The site on pyridoxamine 5'-phosphate oxidase from the Terrabacteria group posed a problem of mixed chemistry. Methionine, proline and other nonpolar residues lay among acidic and basic side chains and exposed backbone, so a binder had to cover greasy surface while accommodating the polar groups around it. The binder here was a 116-residue nanobody. All structures and outcomes below came from a structural model and are plausible predictions that no experiment has checked.

Target sequence: MADIQKIYDFLDQAGVFFLATEDGDQPKCRPLGFKMMDQHTLYFGIGTHKNVYRQLQKNPKCEICACIKDHFLRWYGEAVFESDPVYEEKALRIMPPLKDIYNEKTGYHMGVFHLVHSRAEFCDITGHPEDTLDI

Starting nanobody: QVQLVESGGGLVQPGGRLRLSCAASGFTFSITAMQWYRQSPGTERELVAAIRPKGDKTDYGDSVKGRFTISRDNAKTTVYLEMNSLKPEDTATYYCSAFNGVGLYWGRGTQVTVSS

Predicted structure:
């Protein structure tokens, strides 16, 4: 509870954070900004039509990285996607502009996921870990 | 550098009104969706209102429908929240937010307190 809230607060303050994934032998990384907390679980969203979705289906190991001035977060684990459409519906309610991307006309859906078997490292700019959380 | 600066908060009586402003810079405002969120102590942050880049489509949280109006002035790169019929339950920190299709940016918030 308190541990996941610390991660949420850091990502919220950062505004934009980055998701690193594996594409075979090539690391890939892209920015994200959407997140939502639901019953003490922190969720993220990516379009199921995007390469990042397919990459996570093949290898769910990933890392979320964010930077605030002279501090950064590395949060790494395994992505687990939700099959219940209620999570996409909640995301669209929380962030209505997403409805312009994910709708009947485009045919796109948001894959909503959270991390399991994860570790978060809160570091200063020198790279020294100030705090480490297992989630 | 993206900057979102909220203003117009303060202390008001129940039934009063306030107008919040959010001055934006560091991005192309006219193609960016803008939002207001709020958070009161002990609660999760909630959507108050959202407005599309052209101002032609809006969304409101259930608790503020009919009382609050979001608008934008693209020439002034500013988004507004007109707050009418204020209730003690509207007491919160109000945050301006910008969505660029990928990332979310937040202002530092402005306090609204509705109290006798």
């Amino acid at each position: 509870m308190a541990d996941i809230q610390k991660i949420y607060d850091f990502l919220d303050q950062a505004g934009v954070f980055f998701l690193a994934t594996e594409d075979g032998d090539q690391p890939k990384c892209r920015p994200l900004g959407f997140k939502m907390m639901d019953q003490h679980t922190l969720y993220f969203g990516i379009g199921t039509h995007k390469n990042v979705y397919r990459q996570l289906q093949k290898n769910p190991k990933c890392e979320i990285c964010a930077c605030i001035k002279d501090h950064f977060l590395r949060w790494y684990g395994e992505a687990v996607f939700e099959s219940d459409p209620v999570y996409e519906e909640k995301a669209l309610r929380i962030m209505p502009p997403l409805k312009d991307i994910y709708n009947e006309k485009t045919g796109y859906h948001m894959g909503v996921f959270h991390l399991v078997h994860s570790r978060a490292e809160f570091c200063d700019i020198t790279g020294h870990p100030e705090d480490t959380l297992d989630i | 550098q993206v900057q979102l600066v909220e203003s117009g908060g303060g202390l008001v009586q129940p039934g009063g009104r306030l107008r919040l402003s959010c001055a934006a810079s560091g991005f192309t405002f006219s193609i960016t969706a803008m939002q207001w969120y709020r958070q009161s102590p002990g609660t999760e942050r909630e959507l108050v209102a959202a407005i599309r880049p052209k101002g032609d489509k809006t969304d409101y949280g259930d608790s503020v429908k009919g009382r609050f109006t979001i608008s934008r002035d693209n020439a002034k790169t500013t988004v507004y929240l007109e707050m009418n019929s204020l209730k003690p339950e509207d007491t919160a920190t109000y945050y301006c937010s910008a969505f660029n299709g990928v990332g979310l940016y937040w202002g530092r918030g402005t306090q609204v307190t509705v109290s006798s």

Residues are numbered sequentially along each chain, not by an antibody scheme. In the starting model, the nanobody's A33, Q35, L47, A50 and F99 surrounded the target's M95, P96 and P97. Its R45, R52 and D59 formed salt bridges with target D12, D100 and K99, respectively, and its Y37 hydrogen-bonded to the backbone of target I94. CDR3 ran past target V16, P31 and G33. Every substitution below was made in the nanobody, on the best design so far, called the parent sequence.

G101R with L104P, both in CDR3, was predicted to diminish binding greatly. G101 had made no lasting contact, while L104 had rested against target G33 and M95. The model could not place the variant reliably. Replacing a flexible glycine and introducing a rigid proline could each have distorted the loop, but their effects were not separated. The starting design remained the parent sequence.

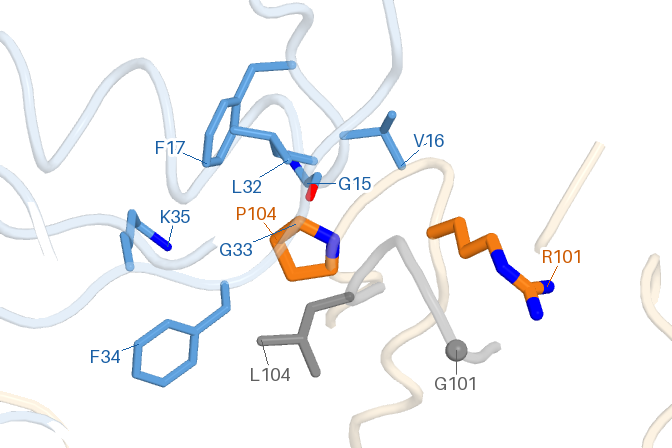
G101R and L104P laid onto the earlier design's pose near target V16, G33 and F34, with old side chains gray, new ones orange and target residues blue. These views use one predicted model apiece and draw its polar contacts as dashes; a bond that most other predictions lack is treated as absent in the text.

F99Y and V102I, also in CDR3, were together predicted to boost binding. Y99 kept the phenylalanine's contact with target M95 and extended to L98. I102, like the valine, lay against target P31 and shared a backbone hydrogen bond with G33. Slightly larger side chains may have filled the interface better, though neither could be credited individually. Both were carried forward.

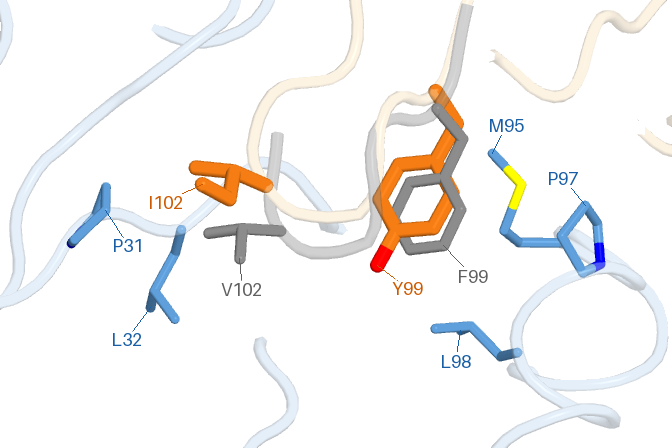
F99Y and V102I beside target P31, L32, M95, P97 and L98.

For Y99R, the prediction was greatly diminished binding. The tyrosine had covered target M95 and L98, whereas the arginine variant found no dependable placement. A flexible, charged side chain was probably a poor replacement for a ring on this nonpolar patch. Y99 stayed.

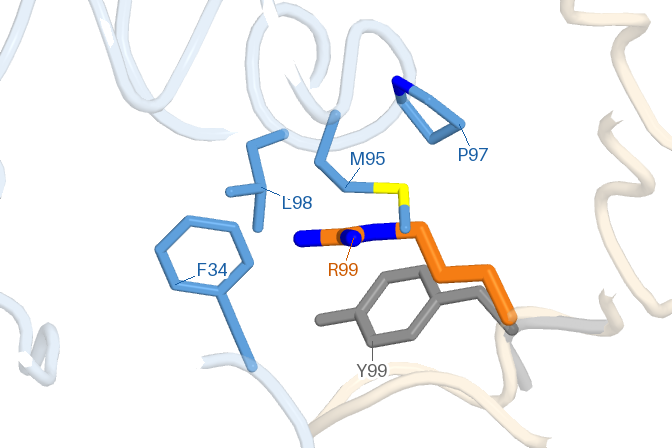
Y99R laid onto the earlier design's pose, with target F34, M95, P97 and L98.

Q35I, at the edge of CDR1, was predicted to boost binding. The glutamine had touched target M95, and the isoleucine reached both M95 and P97. A branched hydrocarbon plausibly suited these neighbours better than an amide, which needs hydrogen-bond partners when buried. The gain came despite the loss of a backbone hydrogen bond that the parent sequence made between its L104 and target G15. I35 was adopted.

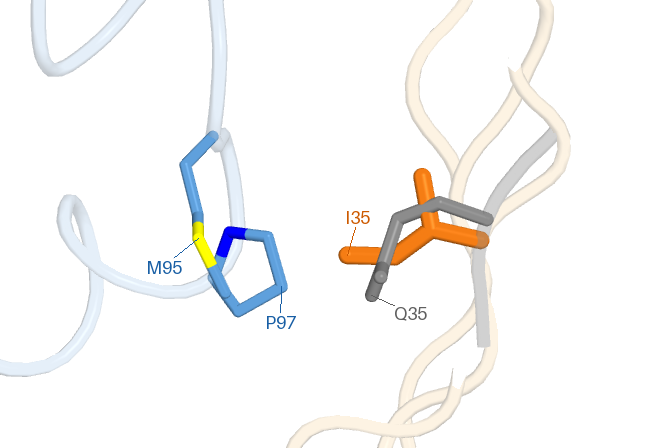
Q35I next to target M95 and P97.

Combining A33F in CDR1 with R52V in CDR2 was predicted to diminish binding sharply. F33 kept the alanine's contact with target P97 and also touched D100. R52 had lain against P97, hydrogen-bonded to the P96 backbone and formed a salt bridge with D100, but V52 had no persistent contact. A salt bridge from the nanobody's K57 to D100 also vanished. Leaving that carboxylate beside a phenyl ring without its positive partners was a likely cost, and the pair was dropped.

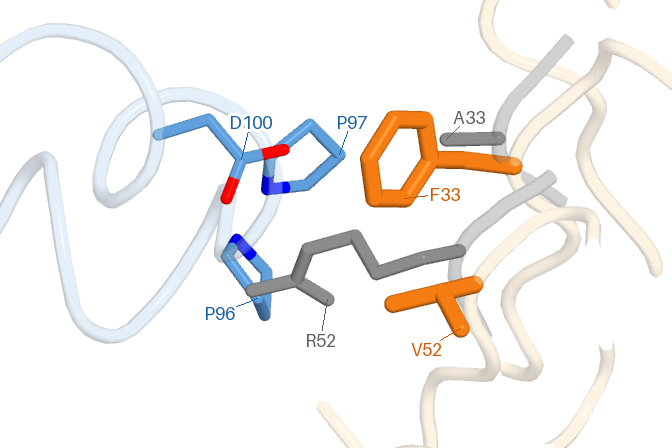
A33F and R52V with target P96, P97 and D100.

The CDR2 pair K57N and D59K was predicted to diminish binding severely. K57 had paired with target D100, while D59 had leaned on P96 and paired with K99. No trustworthy complex emerged for the variant. One substitution removed a complementary charge, and the other put a lysine where it could repel the target's lysine. Either might have contributed, and neither was kept.

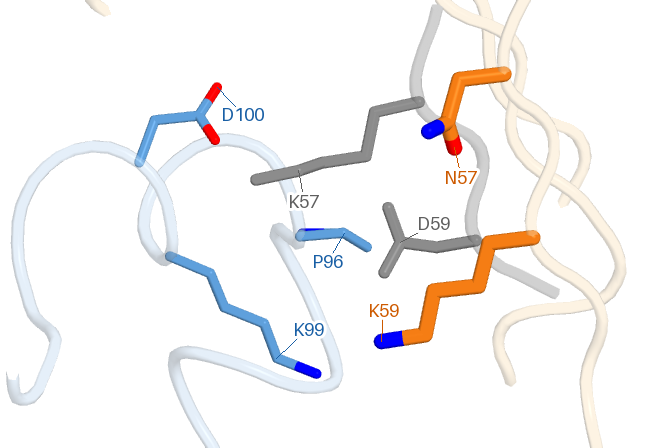
K57N and D59K near target P96, K99 and D100.

Binding was predicted to diminish greatly with I35L and R52L. L35 still touched target P97 but lost the isoleucine's contact with M95. L52 kept none of the arginine's hold on target P96, P97 and D100. Another nonpolar residue at position 52 had thus accompanied a large loss, suggesting a need for the arginine's reach and charge, although the change at 35 may have added to it. The parent sequence stood.

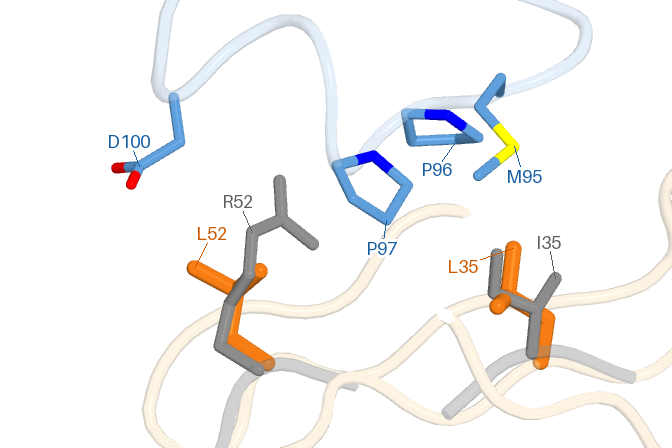
I35L and R52L beside target M95, P96, P97 and D100.

P53T in CDR2, with G103W and L104S in CDR3, was predicted to boost binding. Position 53 made no regular contact before or after. G103 had only grazed target G15, V16 and G33, whereas W103 settled against V16 and P31. S104 gave up the leucine's packing on target M95, merely brushing it and G15. Elsewhere, the nanobody's K57 lost its salt bridge, and its R45 came near the like charge of target K35. The indole's broad nonpolar contact seemed the likeliest source of the gain, but it was not tested alone. All three substitutions were retained.

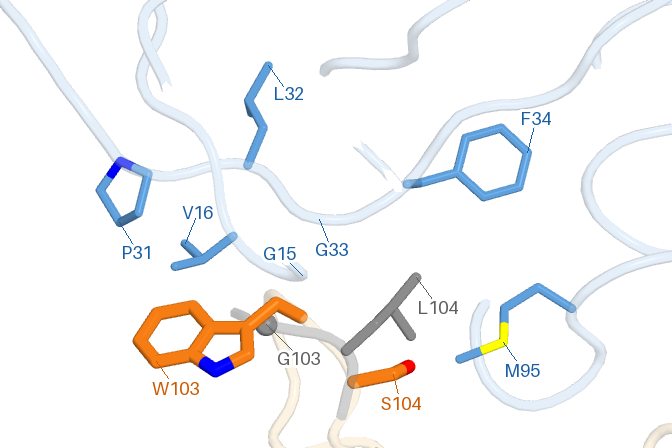
G103W and L104S with target G15, V16, P31, G33 and M95.

The reversion S104L was predicted to leave binding about the same. Leucine again pressed against target M95, which serine had only skimmed. That contact apparently added little in this background, and the serine was unlikely to explain the preceding gain. S104 stayed.

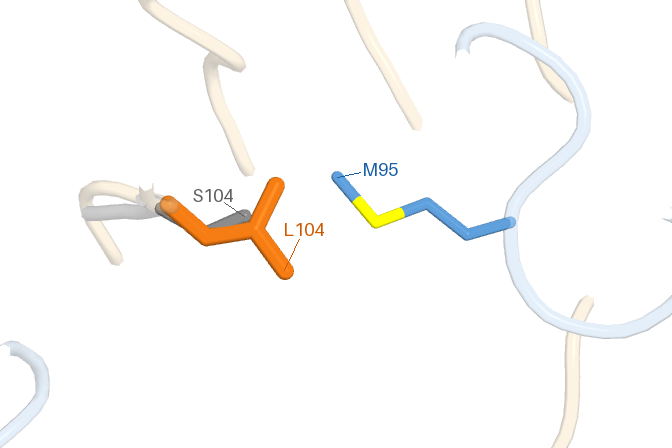
S104L beside target M95.

R52K was predicted to diminish binding greatly. The arginine had engaged the target's P96 backbone, P97 and D100, and with lysine the model could not settle on a complex. This substitution preserved the charge and stood alone, so charge by itself appeared insufficient. Arginine's longer reach and flat guanidinium group, able to donate hydrogen bonds in several directions, probably mattered. R52 was kept.

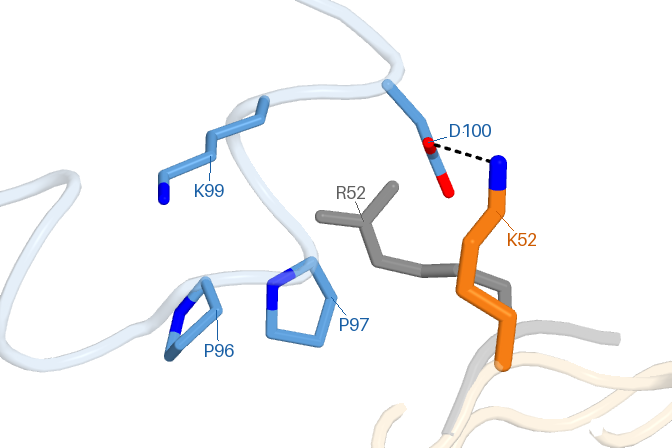
R52K with target P96, P97, K99 and D100.

A boost in binding was predicted for T32K in CDR1. Neither threonine nor lysine held a contact with the target, so the contacts did not explain the result. K32 entered the parent sequence.

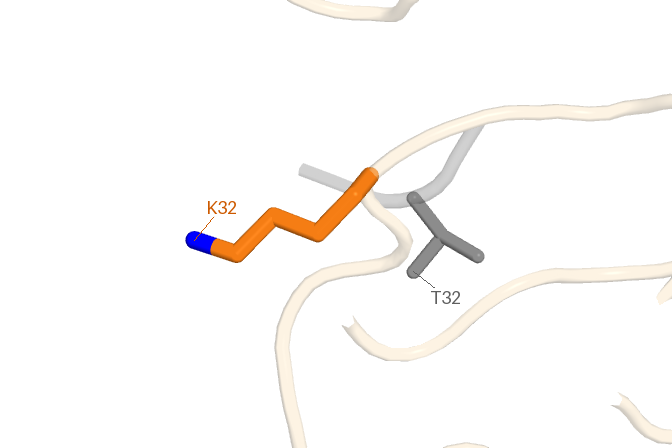
T32K, with no target residue close enough to be drawn.

Predicted binding was essentially unchanged by I102V. Both side chains sat against target P31 and L32, and both allowed the backbone hydrogen bond to G33. Isoleucine's extra carbon seemed dispensable here, but with nothing gained, I102 remained.

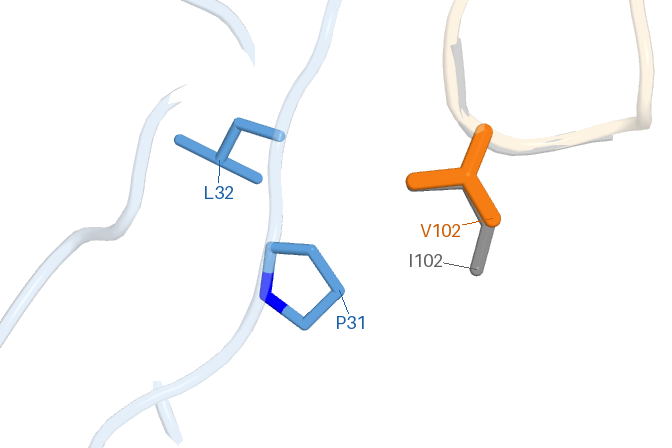
I102V beside target P31 and L32.

I102F was predicted to diminish binding. The phenylalanine lost the packing on target P31 and L32 and the backbone hydrogen bond, coming only into glancing contact with G33. New contacts from the nanobody's Y37 to target I94, and from its E44 to target M37, did not compensate. The ring was probably too bulky for a spot that accepted valine or isoleucine, and it was not adopted.

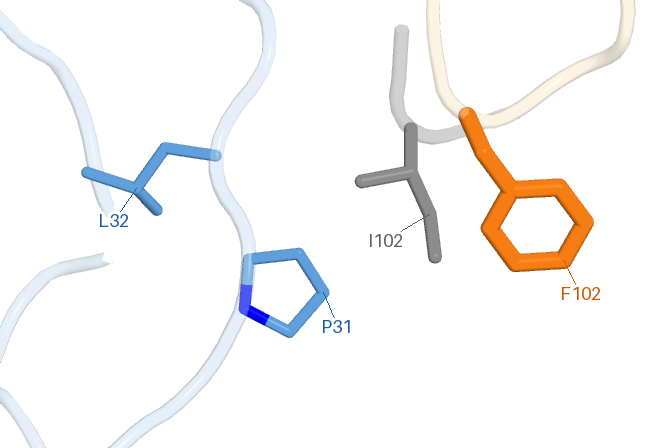
I102F near target P31 and L32.

F29S in CDR1, with Y99I and I102V in CDR3, was predicted to diminish binding. Position 29 lay off the interface in both forms. Y99 had by now spanned target M95 and P97, but I99 reached only M95, and the nanobody's I35 lost its own contact with that methionine. V102 touched target V16, P31 and L32 without the bond to G33, while R52 gained contact with target K99. Since I102V alone had been neutral, suspicion fell on the missing ring at 99 or on F29S, which may have loosened CDR1. The variant was set aside.

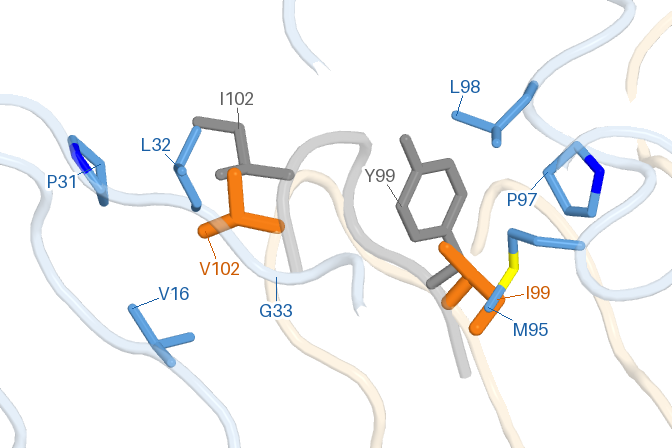
Y99I and I102V with target V16, P31, L32, G33, M95 and P97.

D59E together with Y99R was predicted to diminish binding. E59 stayed against target P96 but lost the salt bridge to K99, despite keeping its charge. R99 lay along target M95 and P97, as the tyrosine had, and hydrogen-bonded to the G33 backbone. The nanobody's I102 lost its own bond to G33 while gaining contact with V16, its I35 left M95, and its R45 moved away from target K35. The arginine may have displaced existing interactions in making its own. The loss was milder than for Y99R alone, but the parent sequence also differed. Neither substitution was kept.

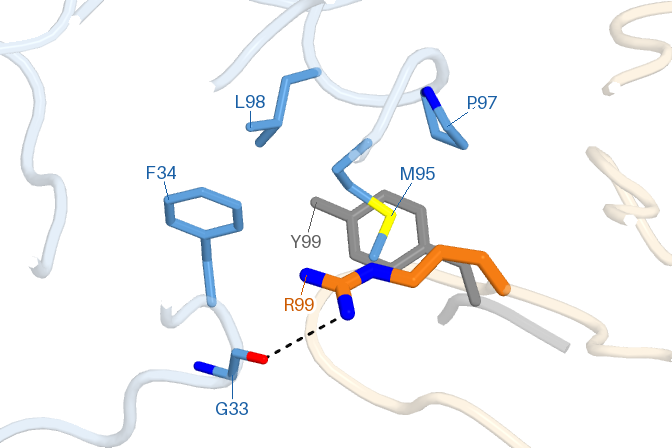
Y99R with target G33, F34, M95, P97 and L98.

The combination of D59L, Y99I and S104G was predicted to diminish binding drastically. In the parent sequence, D59 had engaged target P96 and K99, Y99 had covered M95 and P97, and S104 had lightly touched M95. The variant's placement was too uncertain to read contacts from. Removing a salt-bridging acid and an aromatic ring together could account for the result, though the glycine might also have made CDR3 more mobile. None was carried forward.

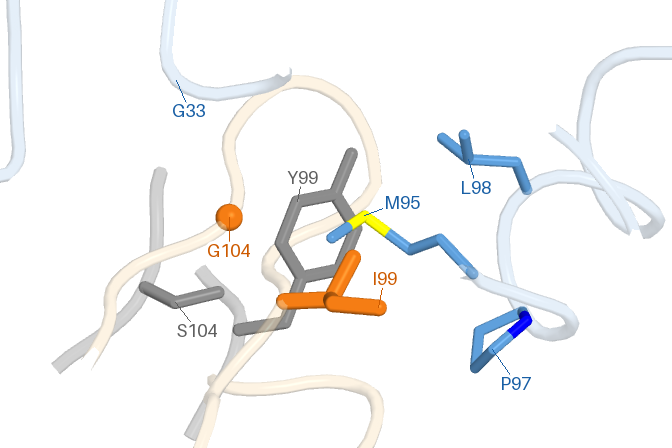
Y99I and S104G near target G33, M95, P97 and L98.

Y99F was predicted to make little difference to binding. Phenylalanine covered target M95 and P97 just as tyrosine did, while the nanobody's A50 gained contact with P97 and its R52 packed against D100. The ring, more than the hydroxyl, appeared to be the useful part. With both F99Y and V102I now neutral when reversed singly, their earlier joint gain could not be assigned to either. Y99 was retained.

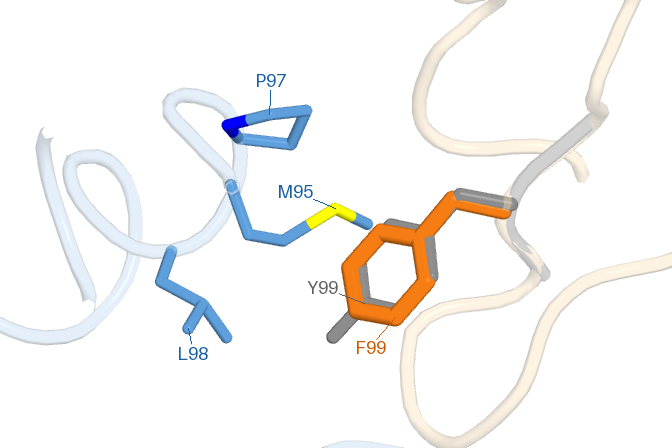
Y99F beside target M95, P97 and L98.

With Y99D, binding was predicted to diminish. Aspartate still touched target M95 but no longer reached P97. A short, charged side chain presumably covered less of this nonpolar surface and was costly to strip of water, so the parent sequence was left unchanged.

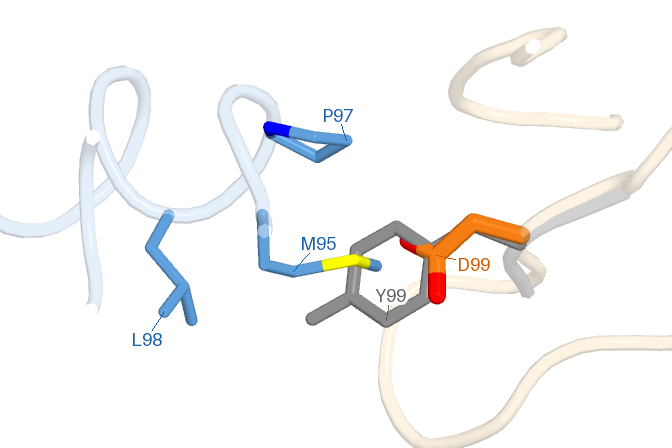
Y99D near target M95, P97 and L98.

The best design overall was the T32K variant, which also carried Q35I, P53T, F99Y, V102I, G103W and L104S. It was predicted to bind far better than the starting nanobody, with a confidently modelled interface.

Final nanobody: QVQLVESGGGLVQPGGRLRLSCAASGFTFSIKAMIWYRQSPGTERELVAAIRTKGDKTDYGDSVKGRFTISRDNAKTTVYLEMNSLKPEDTATYYCSAYNGIWSYWGRGTQVTVSS

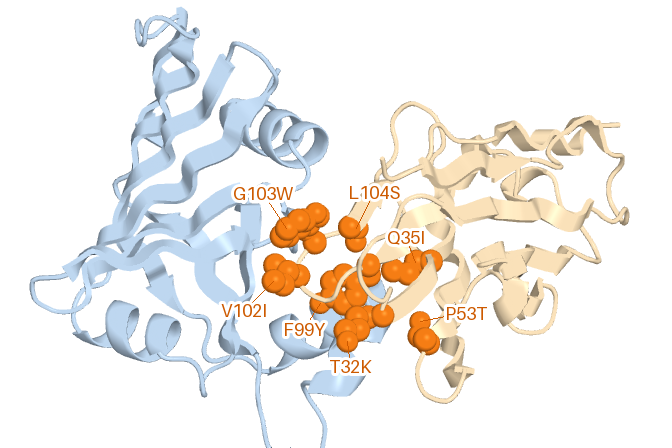
The whole final complex, with the target pale blue, the nanobody pale orange and side chains that differ from the start shown as orange spheres.

For this target, the predictions favored nonpolar cover over M95, P96 and P97, bordered by well-placed charges. On the nanobody, that meant isoleucine at 35 and tyrosine or phenylalanine at 99, supported by A33, L47 and A50. They favored arginine specifically at 52, facing target D100, and probably aspartate at 59, facing target K99, although 59 was never changed alone. The framework contacts from R45 to target D12 and from Y37 to the I94 backbone persisted but were not tested.

In CDR3, the models preferred isoleucine or valine at 102, against target P31 and L32 with a backbone hydrogen bond to G33, and probably tryptophan at 103, over target V16 and P31. Position 104 accepted serine or leucine, and lysine at 32 helped for reasons the contacts did not reveal. The predictions argued against a charged residue at 99, a bulky ring at 102 and any tested replacement of R52, even lysine. Changes to D59, and proline or glycine at 104, appeared only in combinations that diminished predicted binding and so called for caution.